A tryptophan on a loop, just ahead of a cysteine, a glycine and a proline, marks the site studied here on the thioredoxin-like negative regulator of GroEL from Pseudoteredinibacter isoporae. The binder is a nanobody. All structures and outcomes below are computed predictions, untested by experiment.

Target sequence: MSNRLIELSKSGHTSNPPLLLLWFSAQWCGPCRTMIPVFNQAQDSYAEVMNIIKVDVDQEQQLVSEFGIRAVPSFVLVGPNGVVDSRSGLAGYEELSQWFDHHLATFQN

Starting nanobody: QVQLVESGGGLVQPGGSLRLSCAASGFTISDYDMGWFRQDPGKEREFVAALFRIDGDTAYADSVKGRFTISRDNAKNTLYLQMNNPKPEDTAVYYCARFDPPEGISLGGGPGYWGQGTQVTVSS

Here is the predicted structure of the unmutated complex.
């Protein structure tokens, strides 16, 4: 885990949830803009169980390279042992919430 | 055939102004997200401004906010970048870009289409 990723995971602050979601985006990305409501809903619903960090690809080139990000939007789930799963492309809240719940159940046991 | 042709570059003094134009052909610019990027020699292209097709909203790099304005003229099928109060660090080749919708945007290839670029030089 890079020093930058460690720094970002700590910026979520109050708890140590089992998953970190990196939500790769860009200011010029039209599809990313349409997902702003989905991002806000996910942050509200999952705040206690998942750190959700929006990553600007123009500001975080090291993370883009580290995770091999080739397109925006992209989503990387990171657990204690590294990357758990990833996906890319436009997605609705219901689709993403099912993906989150699947992986959260794994860490609960 | 999709073409983007930039013009209006040149030498400008700090504090002056310059307007870049991007004439589009082979498509209607209001149907696409459009943008401006710039590049120094030996460096990666960097984002400057975007104009989104759906709501006409805009986005700007922090380094140009309040100084540059992106706009379009649908009748002329032309995108503009108004550059006010330019600084020496704004010196670059400026590229007009069209983003292809809707599934996501490749980072390695950038926008689907680029123009040939127009040089802007801000003197001291």
């Amino acid at each position: 885990m890079s020093n930058r990723l460690i720094e970002l995971s700590k910026s979520g602050h109050t708890s140590n949830p089992p998953l970190l979601l990196l939500w790769f985006s860009a200011q010029w990305c039209g599809p990313c803009r349409t997902m702003i409501p989905v991002f806000n809903q996910a942050q509200d619903s999952y705040a206690e169980v998942m750190n959700i960090i929006k990553v600007d690809v123009d500001q975080e080139q090291q993370l883009v390279s580290e995770f091999g990000i080739r397109a925006v939007p992209s989503f990387v789930l990171v657990g204690p042992n590294g990357v758990v799963d990833s996906r890319s492309g436009l997605a609705g809240y219901e689709e993403l919430s099912q993906w989150f719940d699947h992986h959260l159940a794994t860490f609960q046991n | 055939q999709v073409q983007l042709v930039e013009s209006g570059g040149g030498l400008v003094q700090p504090g002056g102004s310059l307007r870049l134009s991007c004439a589009a052909s082979g498509f209607t610019i209001s149907d696409y997200d459009m943008g401006w990027f710039r590049q120094d020699p030996g460096k990666e292209r960097e984002f400057v401004a975007a104009l989104f097709r759906i709501d006409g909203d805009t986005a700007y790099a922090d380094s140009v906010k309040g100084r540059f304005t992106i706009s379009r003229d649908n009748a002329k099928n032309t995108l503009y970048l108004q550059m006010n109060n330019p600084k020496p660090e704004d010196t670059a080749v400026y590229y007009c870009a069209r983003f292809d919708p809707p599934e996501g945007i490749s980072l390695g290839g950038g926008p689907g289409y680029w123009g040939q670029g127009t040089q802007v030089t801000v003197s001291s």

Numbering runs sequentially along each chain and follows no antibody scheme. At the start, target Trp28 is surrounded by binder Phe37 and Phe47 from the framework, Ala50 and Phe52 from CDR2, and Phe99, Ile105 and Leu107 from CDR3. Each step edits the parent sequence, meaning the best nanobody so far, and is compared with it.

## Step 1

Q: Binder Asp33, in CDR1, grazes target Gly30. Which way does binding move with D33S?

A: Sharply downward, by prediction. The variant cannot be placed reliably on the target, and so faint a contact does not explain the loss.

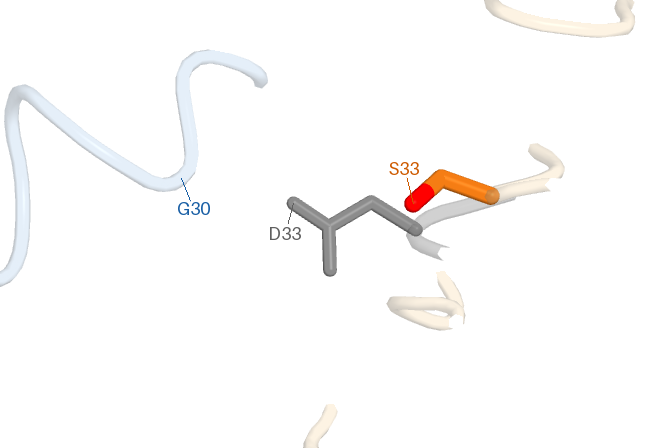
D33S beside target Gly30, with the old side chain gray, the new one orange and the target blue. Only one of the repeated predictions is pictured each time, with dashes for its possible hydrogen bonds; only those that persist from model to model count as bonds in the text.

## Step 2

Q: D33I/D55Y/E103R replaces binder Asp33, CDR2's Asp55, which forms a salt bridge with target Arg33, and CDR3's Glu103, which brushes target Gly89 and Leu90. Would binding remain the same?

A: No, it is predicted to fall steeply, with no dependable arrangement of the complex. Losing the salt bridge may contribute, but the edits cannot be separated.

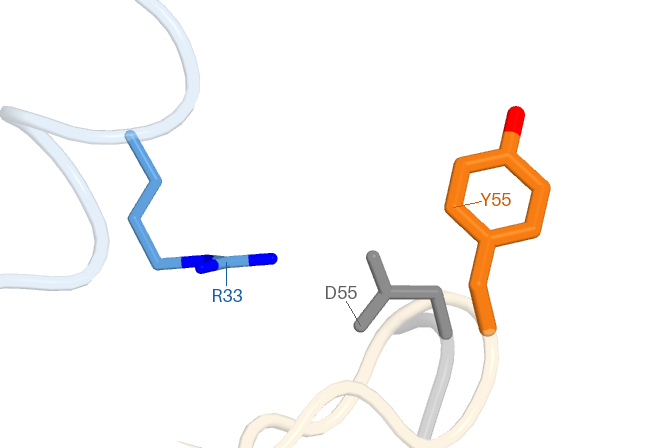
D55Y near target Arg33, with the variant laid onto the earlier design's pose.

## Step 3

Q: In CDR3, binder Phe99 rests against target Trp28, and binder Ser106 skims target Arg70 and Ala71. Could D33T/F99E/S106R cost some grip?

A: Yes, the modelled grip loosens, and the binder's placement is uncertain. A carboxylate may suit the tryptophan's nonpolar surroundings poorly, though this variant also lacks binder Asp33.

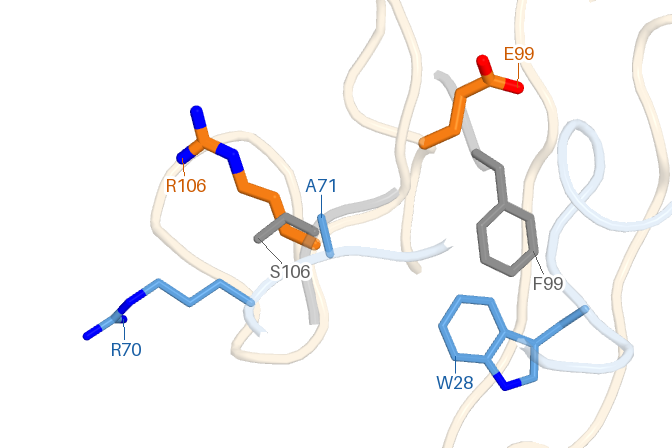
S106R and F99E with target Trp28, Arg70 and Ala71.

## Step 4

Q: Binder Asp57, in CDR2, forms a salt bridge with target Arg33. Binder Ile105 lies against target Trp28, Cys29 and Pro31 and shares a backbone hydrogen bond with target Val72. In which direction does D57W/I105F/S106E shift binding?

A: Downward, in the model. Phe105 keeps the isoleucine's contacts and Glu106 stays peripheral. Trp57 leans on target Arg33 but cannot pair with its charge, a plausible source of the loss.

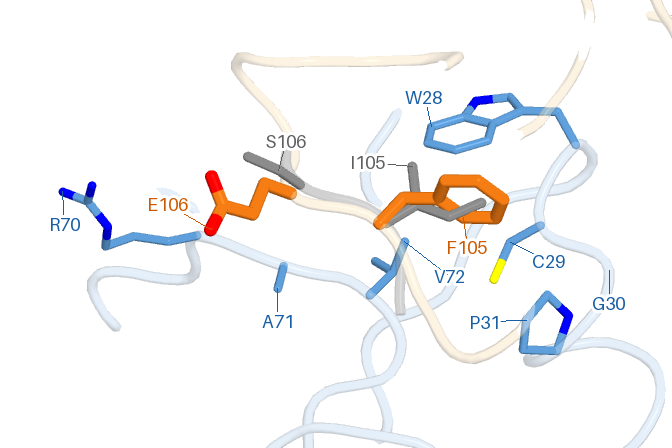
I105F and S106E with target Trp28 to Pro31 and Arg70 to Val72.

## Step 5

Q: Binder Phe52 contacts target Trp28, Gly30 and Arg33, while CDR3's Gly104 just reaches target Val72 and Pro73. Would binding hold steady under F52Y/D55N/G104A, which also neutralizes binder Asp55?

A: No, a large decrease is expected, and no trustworthy pose emerges. The added hydroxyl, the missing charge or a stiffer loop could each matter.

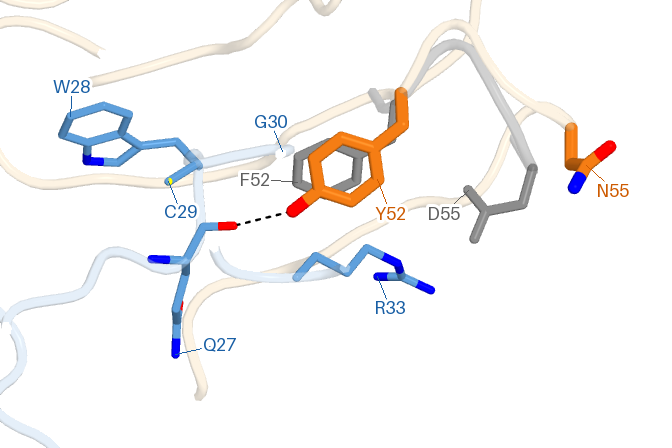
F52Y and D55N with target Gln27 to Gly30 and Arg33.

## Step 6

Q: F99M/I105V/S106T alters two binder neighbors of target Trp28, plus the peripheral serine. Could it weaken the hold?

A: No, the predicted hold is about as before, and the edits are not kept. Met99 only grazes target Trp28, and Thr106 remains marginal. Val105 gives up target Cys29 and Pro31 but retains Trp28 and the Val72 bond. Smaller nonpolar side chains seem tolerable in this combination.

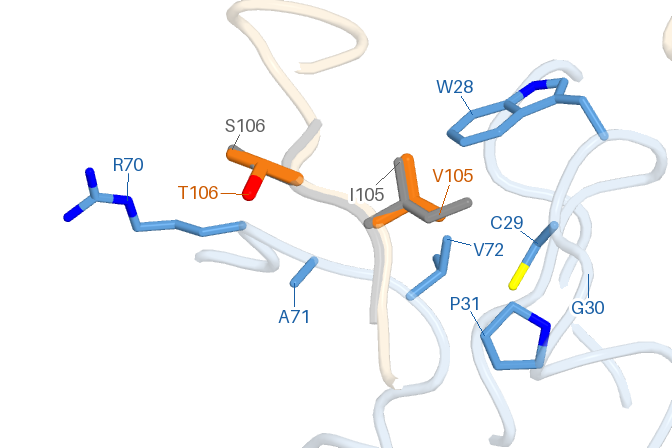
I105V and S106T with target Trp28 to Pro31 and Arg70 to Val72.

## Step 7

Q: F52D/F99I/S106A removes two binder rings from around target Trp28 and trims the serine near target Arg70. Which way does binding go?

A: Far downward, as computed, leaving the complex ill defined. Losing both rings while adding a charge probably spoils the tryptophan's pocket.

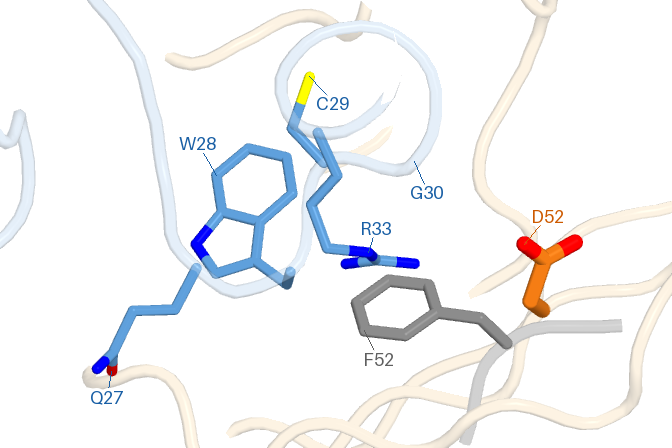
F52D with target Gln27 to Gly30 and Arg33.

## Step 8

Q: Binder Pro101, in CDR3, has no lasting target contact. If P101D were the only change, would binding remain the same?

A: No, it is predicted to increase, and P101D is the first edit to enter the parent sequence. Asp101 brushes target Pro31, and binder Glu103 now settles against target Leu90. Removing proline's backbone constraint may let the loop fit better.

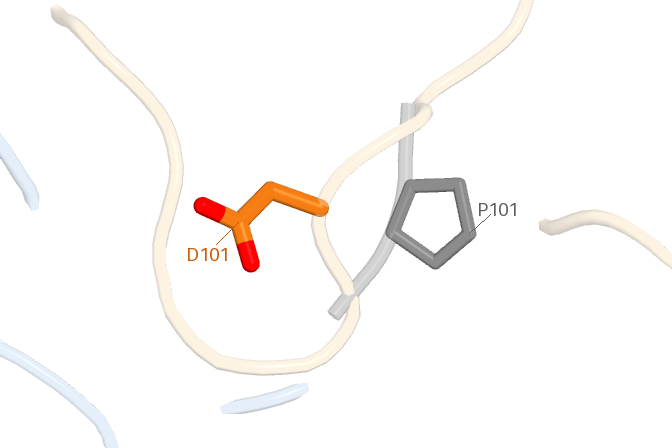
P101D, with no target residue close enough to draw.

## Step 9

Q: Binder Glu103 now both rests on target Leu90 and shares a backbone hydrogen bond with it. Could E103N loosen the grip?

A: No, the computed grip stays much the same, and the parent sequence stands. Asn103 loses the packing but keeps the bond, which needs no particular side chain and may account for the tolerance.

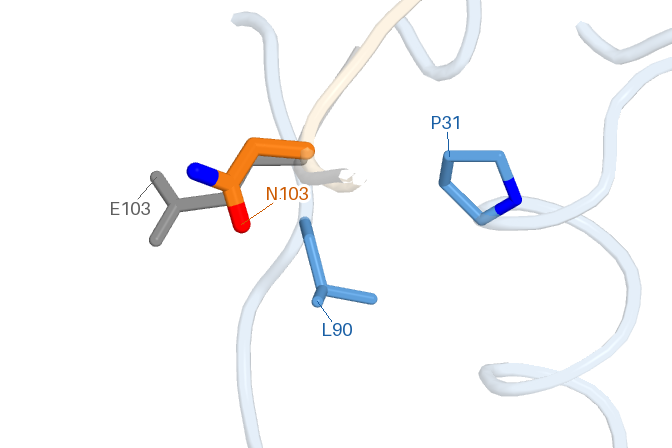
E103N with target Pro31 and Leu90.

## Step 10

Q: F52L replaces only the binder ring that meets target Trp28, Gly30 and Arg33. What is the direction of any change?

A: Steeply downward, by prediction, with no reliable docked position. Leucine is also hydrophobic, so the ring's size and flat shape appear to matter.

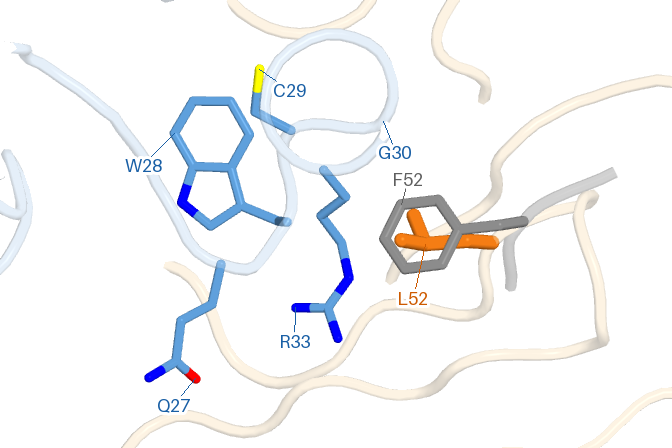
F52L with target Gln27 to Gly30 and Arg33.

## Step 11

Q: In the binder's CDR3, Gly104 skims target Pro31, Val72 and Pro73, Gly108 grazes target Arg70, and Gly109 has no consistent partner. Would G104H/G108S/G109K leave binding unchanged?

A: No, modelled binding increases, and all three edits are kept. His104 lies against target Ala71, while Ser108 and Lys109 gain no contacts. The new packing may help, as may reduced flexibility in a loop with fewer glycines.

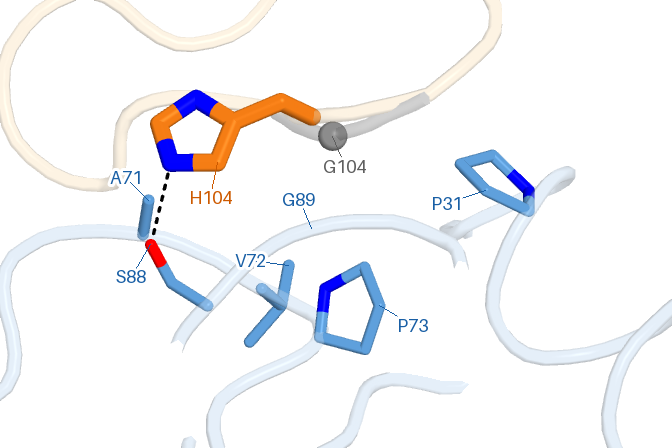
G104H with target Pro31, Ala71 to Pro73, Ser88 and Gly89.

## Step 12

Q: Binder Pro102, in CDR3, lightly meets target Pro31 and Leu90. Could P102G/E103N/S106E, which also revisits the binder residues facing target Leu90 and Arg70, cost some grip?

A: No, the predicted grip tightens, and this becomes the parent sequence. Gly102 brushes target Pro31, Asn103 has both packing and a backbone bond with target Leu90, and Glu106 still only skims target Arg70 and Ala71. Glycine may ease the turn, or glutamate may complement the arginine's charge, but the contacts do not settle it.

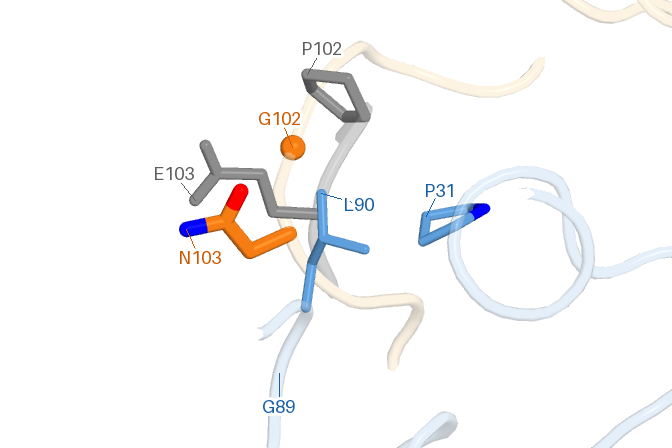
E103N and P102G with target Pro31, Gly89 and Leu90.

## Step 13

Q: Binder Asp55 by now only grazes target Arg33, binder Ile105 still spans target Trp28, Cys29 and Pro31, and binder Glu106 sits near target Arg70. Where does D55E/I105V/E106Y take binding?

A: Far downward, in the model. Glu55 has no steady contact, Val105 loses target Cys29 and Pro31, and Tyr106 presses on target Ala71. Binder Leu107 loses that alanine, and binder Ala50 loses target Trp28. Since valine is tolerated in step 6, tyrosine may be displacing its neighbor, though no edit is isolated.

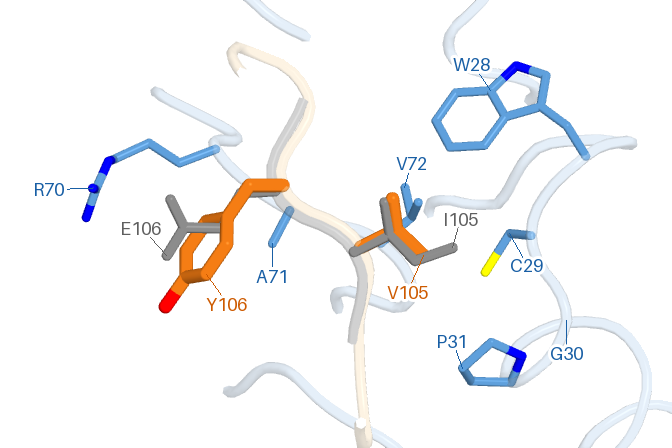
I105V and E106Y with target Trp28 to Pro31 and Arg70 to Val72.

## Step 14

Q: Binder Asp100, in CDR3, makes no regular target contact. Would binding remain the same with D100G alone?

A: Yes, roughly so, by prediction. Glycine likewise finds no partner, and the edit is set aside.

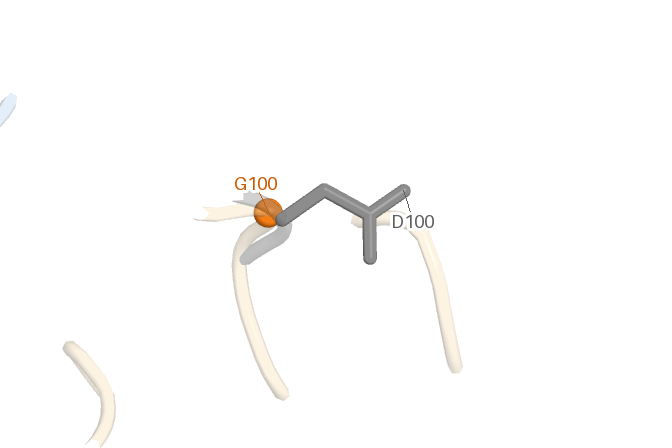
D100G, with no target residue near enough to show.

## Step 15

Q: Binder Gly112, late in CDR3, also lacks a steady partner. Could G112D weaken the hold?

A: No, the computed hold hardly changes. Aspartate adds no contact, and the parent sequence stays.

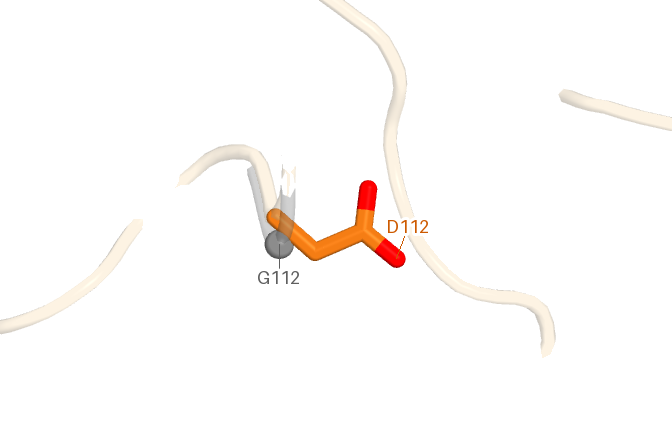
G112D, with no target residue in drawing range.

## Step 16

Q: F52Y adds a hydroxyl to the binder ring touching target Trp28, Gly30 and Arg33. Which way does binding move?

A: Sharply downward, as modelled. Tyr52 hydrogen bonds to target Gln27, including its backbone, and keeps target Arg33, but leaves Trp28 and Gly30. Binder Ala50 also loses target Trp28, and binder Tyr60 loses its backbone bond to target Gln27. Accommodating the hydroxyl seems to cost more than its bonds repay.

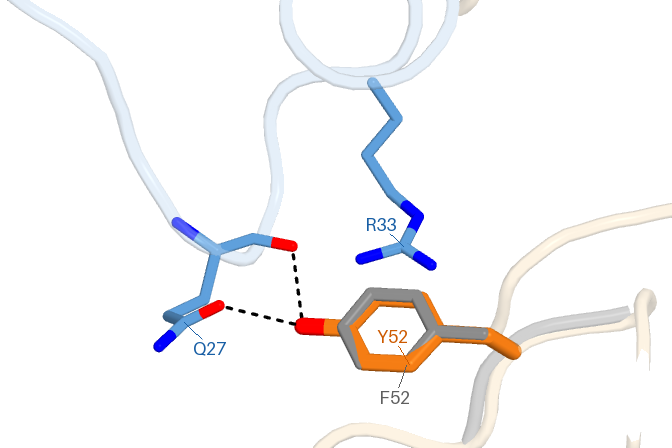
F52Y with target Gln27 and Arg33, the old binder laid onto the new pose.

## Step 17

Q: Binder Ile29, in CDR1, has no persistent target contact. Would I29L leave binding as it is?

A: Yes, about the same binding is expected. The similar leucine also stays off the interface, and the parent sequence is unchanged.

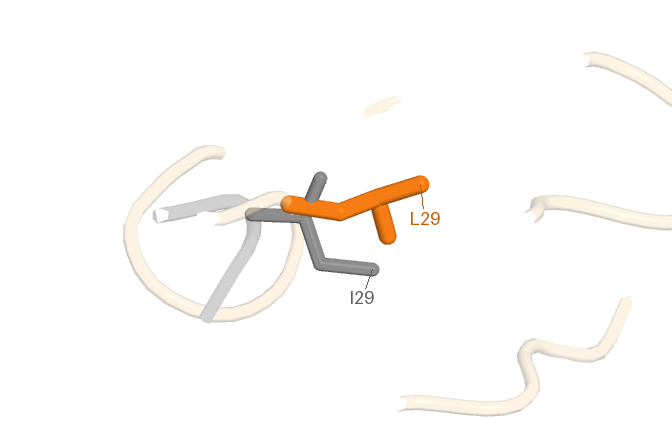
I29L, with no target residue close enough to draw.

## Step 18

Q: I29L/D100G/G112D combines these three edits, all at binder positions without steady target contacts. Could it cost some grip?

A: No, the predicted grip tightens, and all three are kept. None gains a contact, so the interface does not explain the result. Small effects on loop shape may add up.

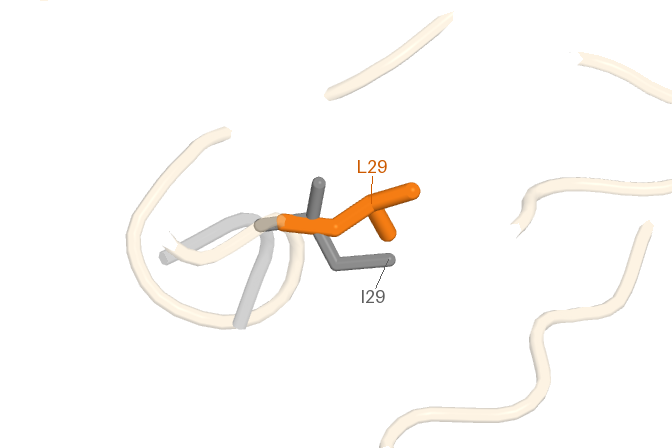
I29L in the combined variant, with no target residue near enough to show.

## What the target wants

The step 18 variant is the best overall, with a confidently modelled interface and far better predicted binding than the start. It carries I29L/D100G/P101D/P102G/E103N/G104H/S106E/G108S/G109K/G112D.

Final nanobody: QVQLVESGGGLVQPGGSLRLSCAASGFTLSDYDMGWFRQDPGKEREFVAALFRIDGDTAYADSVKGRFTISRDNAKNTLYLQMNNPKPEDTAVYYCARFGDGNHIELSKGPDYWGQGTQVTVSS

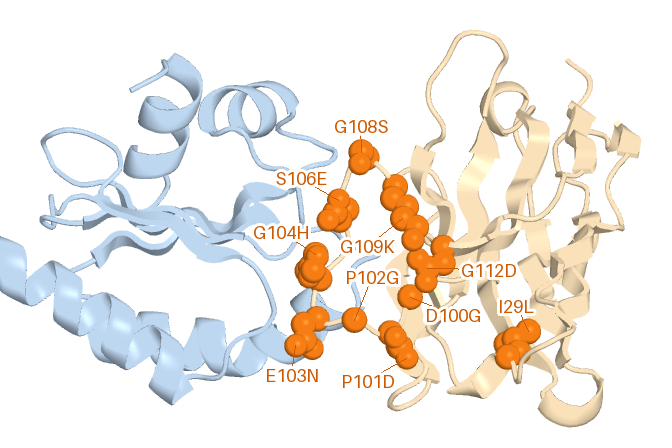
The final complex, with the target pale blue, the binder pale orange and side chains that differ from the start as orange spheres.

The predictions favor a nonpolar enclosure for target Trp28, built from aromatic binder Phe37, Phe47, Phe52 and Phe99, small Ala50, and aliphatic Ile105 and Leu107. Leu107 also reaches target Val57 and Ile69 to Val72. Backbone hydrogen bonds join binder positions 103, 105 and 107 to target Leu90, Val72 and Arg70, respectively. Binder Tyr60 holds target Gln27 through a backbone bond, and acidic binder Asp57 pairs with target Arg33.

The predicted gains come mostly from reworking CDR3 around these anchors, with aspartate at 101 and, among grouped edits, histidine at 104 against target Ala71. The clearest thing to avoid is replacing binder Phe52, where even leucine or tyrosine brings a large predicted loss. The predictions also favor keeping binder Asp33, since every variant lacking it fares worse. The same holds more tentatively for binder Asp55 and Asp57, which change only alongside other edits.